# Redesigning a minibinder against an acyl carrier protein

The target was an acyl carrier protein from Erwiniaceae.

Target sequence: MVDKNIEKSVFDLIETYNGPGLFSSKRPVLKRETDLNDDFRMLPEDAYDLLVKYAETFNLNPKDINFQRYFPDDLSAPHAPITIDLLIRSAEIGVWQDIKL

Starting binder: SEEEAEEALEELKEEIEELKEIAEENPELEEEAVKRMIEILKILKEVKDKVPISEELKRKFQNVIFSLKLLIRGYGVEVDEEEIKKELQ

Backbone model:
């Protein structure tokens, strides 16, 4: 498995959602530590669409991705980070890494 | 009413979690659990679209809908995805 190709493929996929003018006049430079919710501020609709494409592209099972853990329906509730690093690591391992064990 | 819709959302969220546990613990019941999840998906979309509720509650419904769609996609390879595809459009 070629790790650099996976990392690049994940960044390339996420960059397709990096357009101007959504909620900010600026778009961040995407890094592995970028949180798709807190930093990139994806709309939940776009995050859902991204995660469907991501799971298909990297052969992950979407049932393992607990959407509300990262995008809770209560905006004031704490949420788990959903970083680009998480997406890259999950794709490299072949299993969604939202649990430590 | 707004309050009734919010109570229904919480009840449906609890049912979704129970169905997930049933499917995980009982592989032979997976298809029935997924069929019920699809029924819940239809109910959530109908309430969100047809019942006069606040935009905040609509967002809550929509986030549960996204969560449920991911869950169904993961189980329902053999289930008709045309309804799910329509929601992506």
């Amino acid at each position: 498995m070629v790790d650099k190709n996976i990392e690049k493929s994940v960044f390339d996929l996420i960059e397709t959602y990096n357009g101007p003018g959504l909620f900010s006049s600026k778009r961040p430079v995407l890094k592995r530590e970028t949180d798709l919710n807190d930093d990139f501020r994806m709309l939940p609709e776009d995050a859902y669409d991204l995660l469907v494409k991501y799971a298909e592209t990297f052969n992950l099972n979407p049932k393992d991705i607990n959407f509300q853990r990262y995008f809770p329906d209560d905006l004031s509730a704490p949420h788990a980070p959903i970083t680009i690093d998480l997406l890259i690591r999950s794709a490299e391992i072949g299993v969604w890494q939202d649990i430590k064990l | 009413s707004e309050e009734e819709a919010e109570e229904a959302l919480e009840e449906l969220k609890e049912e979704i979690e129970e169905l997930k546990e049933i499917a995980e613990e009982n592989p032979e019941l997976e298809e029935e659990a997924v069929k019920r999840m699809i029924e819940i998906l239809k109910i959530l979309k109908e309430v969100k679209d047809k019942v006069p509720i606040s935009e905040e509650l609509k967002r809550k419904f929509q986030n549960v809908i996204f969560s449920l769609k991911l869950l169904i996609r993961g189980y329902g390879v053999e289930v008709d995805e045309e309804e799910i595809k329509k929601e992506l459009q």

All structures and binding effects here were predicted from computer-generated interfaces, and none was measured.

## Trial 1: E7K, K60R and F66L

With E7K, K60R and F66L in place, the binder was predicted to bind more tightly. On its helix 3, Arg60 added a salt bridge to target Asp73, which lysine had only rested against. Leu66 covered the same target patch as the bulkier phenylalanine: Pro44, Glu45, Tyr48 and Phe67. Binder Arg59 also gained contacts, while position 7 made no lasting ones. The salt bridge plausibly helped, though no change was tested alone. This design became the reference.

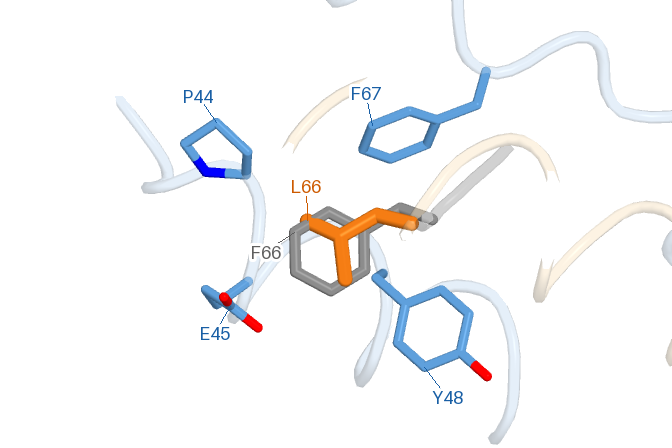
F66L beside target Pro44, Glu45, Tyr48 and Phe67, with the old side chain gray, the new one orange and the target blue. Dashes in these pictures mark polar contacts in a single prediction; the text follows the consensus of the predictions, so the two can differ.

## Trial 2: R59N and G74E

The predicted effect of R59N and G74E was much weaker binding, so both were dropped. The variant had no reliable docking position. In the reference, binder Arg59 hydrogen-bonded to the backbone of target Asp73, and binder Gly74 used its own backbone to bond to target Asn61. Asparagine may have been too short, or glutamate too bulky.

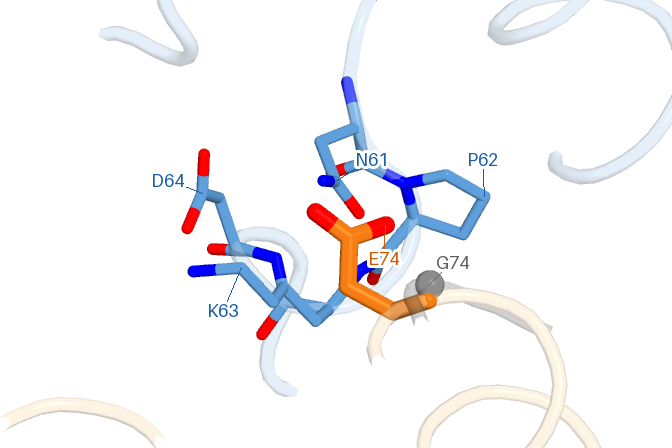
G74E overlaid on the reference pose, near target Asn61, Pro62, Lys63 and Asp64.

## Trial 3: K13A and K69G

The K13A and K69G variant was expected to bind less avidly than the reference and was set aside. On binder helix 1, Ala13 gave up lysine's salt bridge to target Asp73. On helix 3, Gly69 only grazed target Tyr48, where lysine had packed. Fresh contacts elsewhere apparently did not compensate.

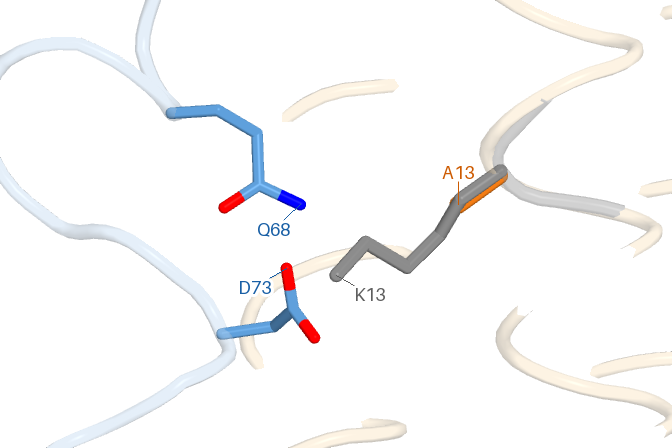
K13A with target Gln68 and Asp73.

## Trial 4: L66N and K69I

Given L66N and K69I, the model expected greatly diminished binding, and the reference stood. No convincing complex emerged. Both original side chains had lain against target Tyr48, and a polar asparagine probably made a poor substitute for leucine on that largely greasy patch.

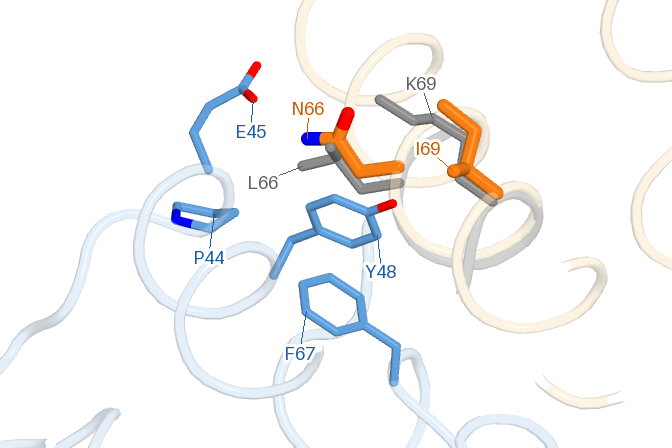
L66N and K69I overlaid on the reference pose, with target Pro44, Glu45, Tyr48 and Phe67.

## Trial 5: E24D and L71I

Once E24D and L71I were made, modelled binding tightened. On binder helix 1, Asp24 formed a salt bridge with target Lys63, where glutamate had found no steady partner. On helix 3, Ile71 drew away from that same lysine, while binder Lys20 came to rest on it. A charge partner may suit this target residue better than leucine's packing did. Both changes entered the reference.

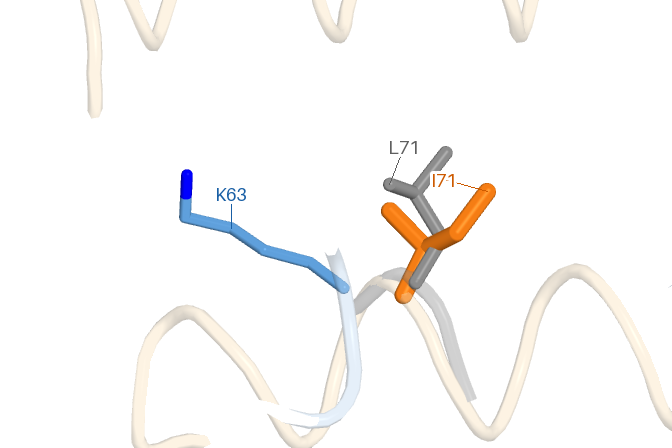
L71I beside target Lys63.

## Trial 6: R60H and N63M

R60H and N63M were predicted to make binding much weaker and were not kept. Binder His60 traded the salt bridge to target Asp73 for a hydrogen bond to its backbone. Binder Met63 packed against the target but lost asparagine's hydrogen bonds to target Gln68 and the Phe71 backbone. This loop seems to favor specific polar partners over extra packing.

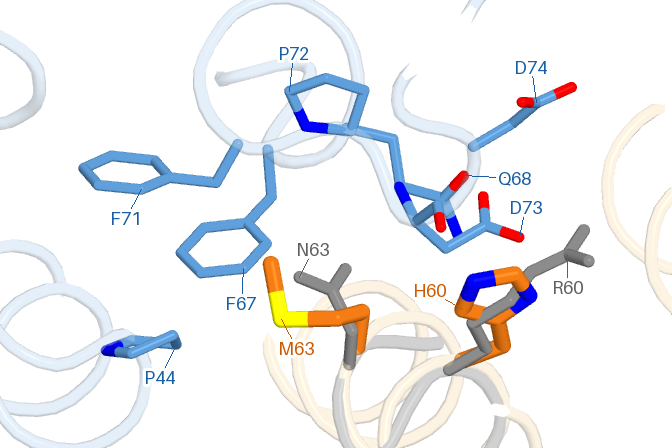
N63M and R60H among target Pro44, Gln68, Phe71 and Asp73.

## Trial 7: R60A and S67Q

The R60A and S67Q variant was computed to bind less avidly, leaving the reference unchanged. Binder Gln67 reached further than serine, hydrogen-bonding to the target backbone at Ile65, Phe67 and Gln68. However, binder Ala60 could not form a salt bridge with target Asp73, a loss that may have outweighed those gains.

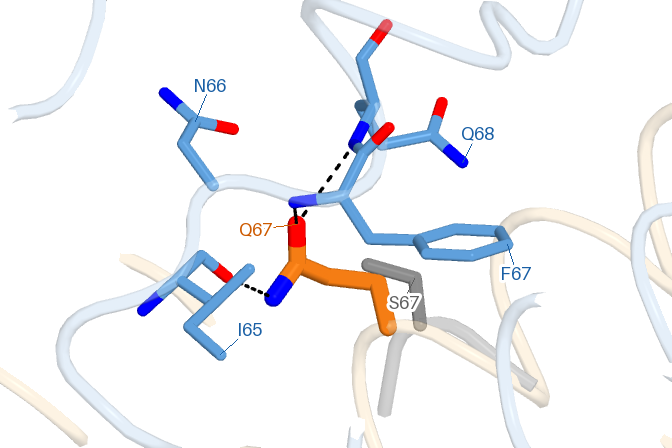
S67Q with target Ile65, Asn66, Phe67 and Gln68.

## Trial 8: E78D and E87L

Given E78D and E87L, the model expected improved binding. Neither binder position, 78 in a loop or 87 on helix 4, held a steady target contact before or after. Yet target Tyr48 gained hydrogen bonds from binder Arg73 and the backbone of binder Leu88, suggesting an indirect effect. This variant became the reference.

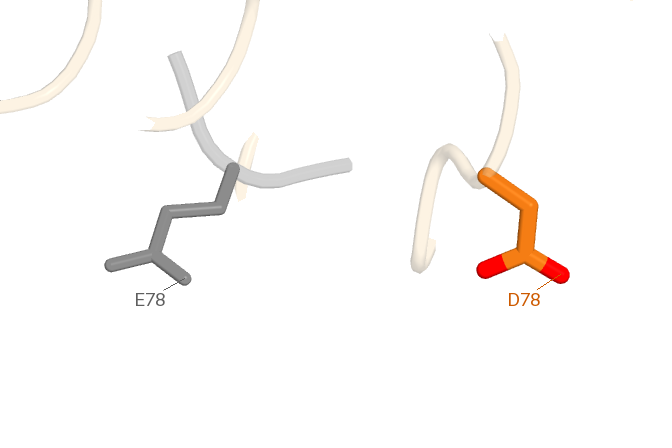
E78D, with the old binder overlaid on the new pose and no target residue close enough to draw.

## Trial 9: K69F, L70M and Y75K

With K69F, L70M and Y75K, the binder was predicted to bind far more loosely, and the changes were discarded. It docked differently, with Phe69 and Met70 lying against target Leu75, and its Lys75 lacking tyrosine's contact with target Lys63. Binder Leu70 had nestled among target Tyr48, Leu51, Pro62 and Phe67, and leaving that hydrophobic pocket was probably costly.

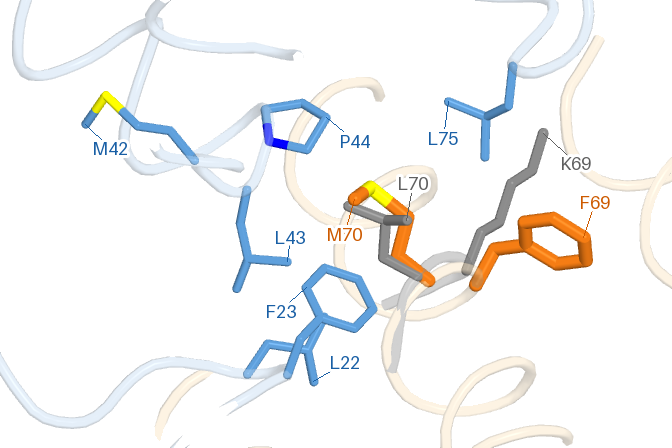
L70M and K69F near target Leu43, Pro44 and Leu75, with the old binder overlaid on the new pose.

## Trial 10: V51A and R73A

The expected effect of V51A and R73A was weaker binding, so the reference stayed. Binder loop position 51 had no lasting target contact either way. On helix 3, Ala73 still touched target Pro62 but lost arginine's packing on Val52 and hydrogen bond to Tyr48, the likelier source of the decline.

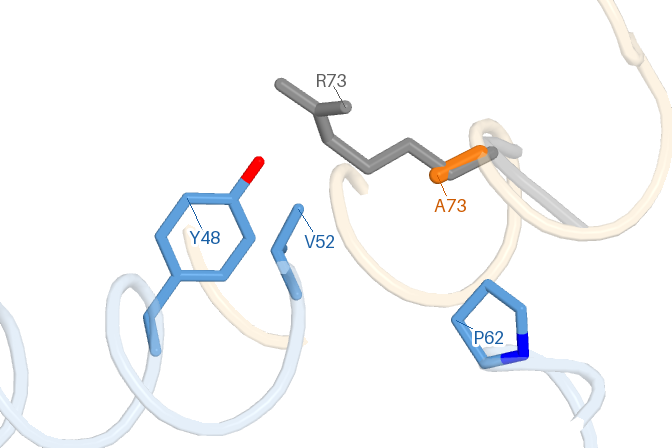
R73A with target Tyr48, Val52 and Pro62.

## Trial 11: L9Q and V64M

The L9Q and V64M variant was predicted to bind far less avidly than the reference and was dropped. On helix 1, Gln9 hydrogen-bonded to target Asp73, which leucine had only brushed. Meanwhile, binder positions 64 and 13 stopped packing on that aspartate. The fit around it may have suffered, though the contacts do not explain so large a drop.

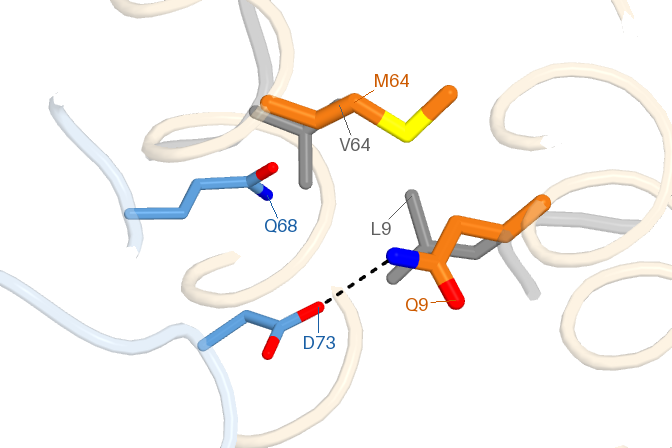
V64M and L9Q with target Gln68 and Asp73.

## Trial 12: K20R and R73F

For K20R and R73F, the model expected sharply diminished binding, and neither was retained. Binder Arg20 only skimmed target Lys63, where lysine had packed. Binder Phe73 kept contact with target Val52 and Pro62, but target Tyr48 lost its hydrogen bonds to binder positions 73 and 88. Bulk apparently could not replace arginine's polar tip.

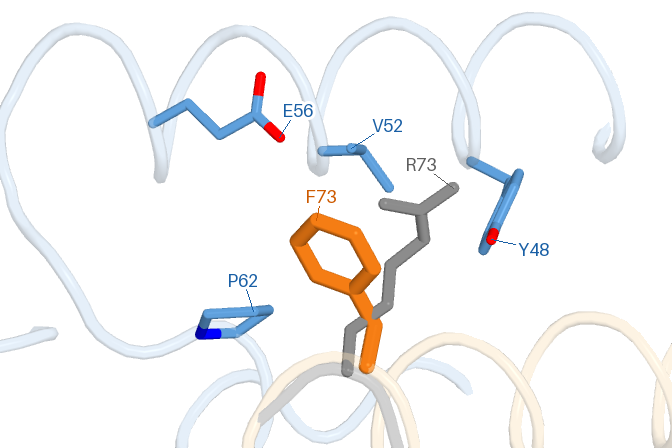
R73F with target Tyr48, Val52, Glu56 and Pro62.

## Trial 13: L9N, L66E and S67V

Once L9N, L66E and S67V were introduced, modelled binding became far looser, so the reference held. The binder could not be placed with confidence. Its Leu66 and Ser67 had both touched target Phe67. Glutamate at 66 would put a negative charge on a mostly hydrophobic patch beside target Glu45, a plausible cause.

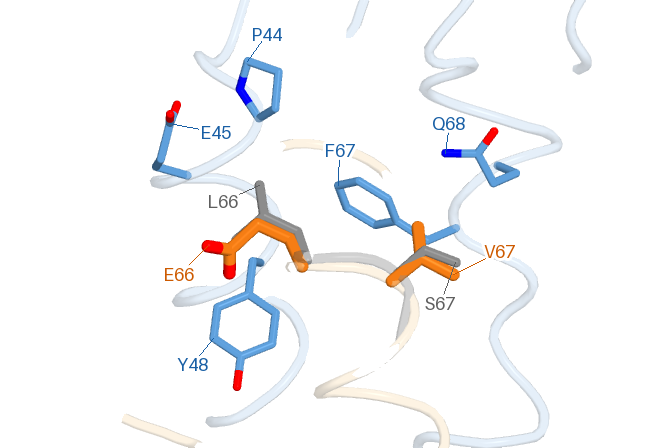
L66E and S67V overlaid on the reference pose, with target Pro44, Glu45, Tyr48, Phe67 and Gln68.

## Trial 14: L9R and R73V

The computed effect of L9R and R73V was much weaker binding, and both were set aside. Binder Arg9 gained a salt bridge to target Asp73 while binder Arg60 lost its own, suggesting competition for the same partner. Binder Val73, like alanine earlier, touched target Pro62 but missed Tyr48 and Val52.

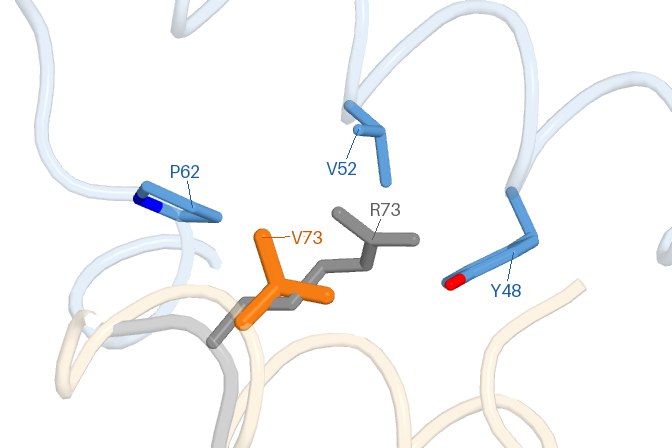
R73V with target Tyr48, Val52 and Pro62.

## Trial 15: V64R and Y75R

The V64R and Y75R variant was expected to bind less avidly than the reference and was not kept. Binder Arg64 turned valine's packing on target Asp73 into a salt bridge. However, replacing binder Tyr75 put a positive charge beside target Lys63, which also lost its bridge to binder Asp24. The disruption there may have outweighed the gain.

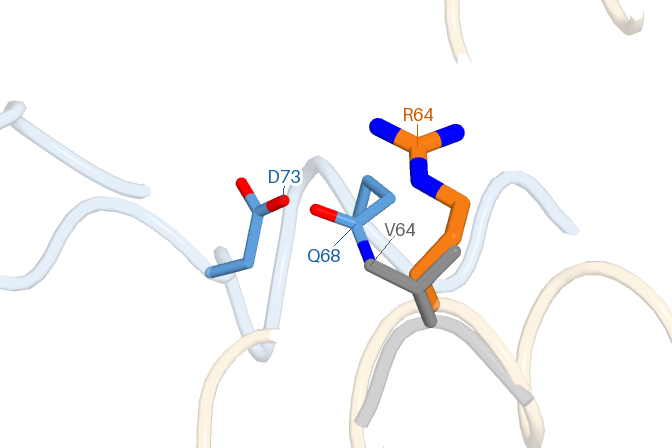
V64R with target Gln68 and Asp73.

## Trial 16: N63L, L70W and I71L

Given N63L, L70W and I71L, the model expected diminished binding, and the reference remained. Binder Trp70 kept leucine's pocket contacts and added hydrogen bonds to the target backbone. But binder Leu63 lost asparagine's hydrogen bonds, Leu71 lost a faint contact with target Lys63, and binder Gly74 let go of target Asn61. As with methionine, a nonpolar residue at binder position 63 may have been the liability.

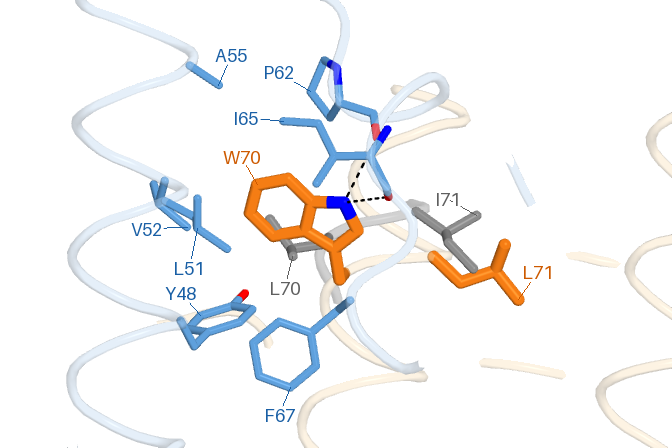
L70W and I71L with target Tyr48, Leu51, Val52, Pro62, Ile65 and Phe67.

## Trial 17: K20E, L66R and Y75H

Once K20E, L66R and Y75H were made, the binder was predicted to bind far more loosely than the reference, and all three were dropped. No dependable arrangement on the target was found. Binder Lys20 and Tyr75 had both rested on target Lys63, while binder Leu66 had covered target Pro44, Glu45, Tyr48 and Phe67. Like asparagine and glutamate before it, arginine was probably too polar for that patch, even with an opposite charge nearby.

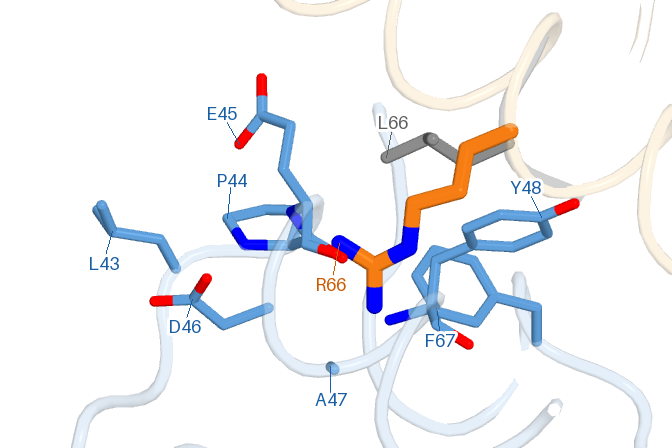
L66R overlaid on the reference pose, with target Pro44, Glu45, Tyr48 and Phe67.

## The final design

The best design came from trial 8 and carried E7K, E24D, K60R, F66L, L71I, E78D and E87L. It was predicted to bind far better than the starting binder, with a confidently modelled interface.

Final binder: SEEEAEKALEELKEEIEELKEIADENPELEEEAVKRMIEILKILKEVKDKVPISEELKRRFQNVILSLKLIIRGYGVDVDEEEIKKLLQ

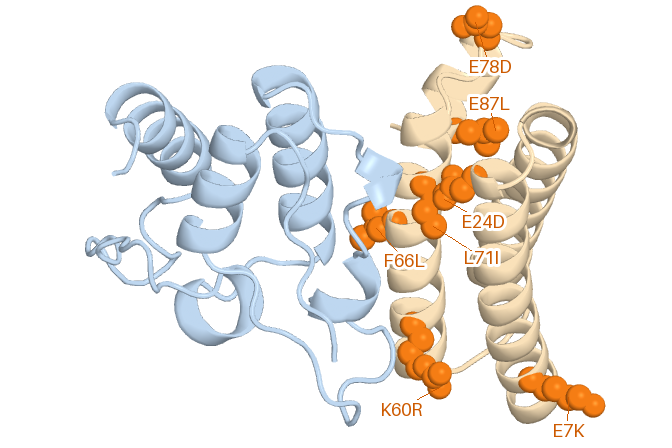
The final complex, with the target pale blue, the binder pale orange and side chains that differ from the start as orange spheres.

## What this target wants from a binder

Every trial combined changes, so preferences at single positions are inferences. The predictions favor a hydrophobic center on binder helix 3, with leucines at 66 and 70 covering target Tyr48, Phe67 and their neighbors.

Around that center, they favor well-placed polar groups. Binder Lys13 and Arg60 supply positive charge for target Asp73, while binder Arg59 and Asn63 hydrogen-bond to the backbone of the same loop. Binder Arg73 offers the length and polar tip to bond with target Tyr48, and binder Asp24 gives target Lys63 a negative partner. Keeping binder Val64, Lys69, Gly74 and Tyr75 also looks prudent.

The predictions argue against polar or charged residues at binder position 66, nonpolar ones at 63 or 73, and positive charge at 75. Extra partners for target Asp73 brought no net predicted gain when existing contacts were lost along the way.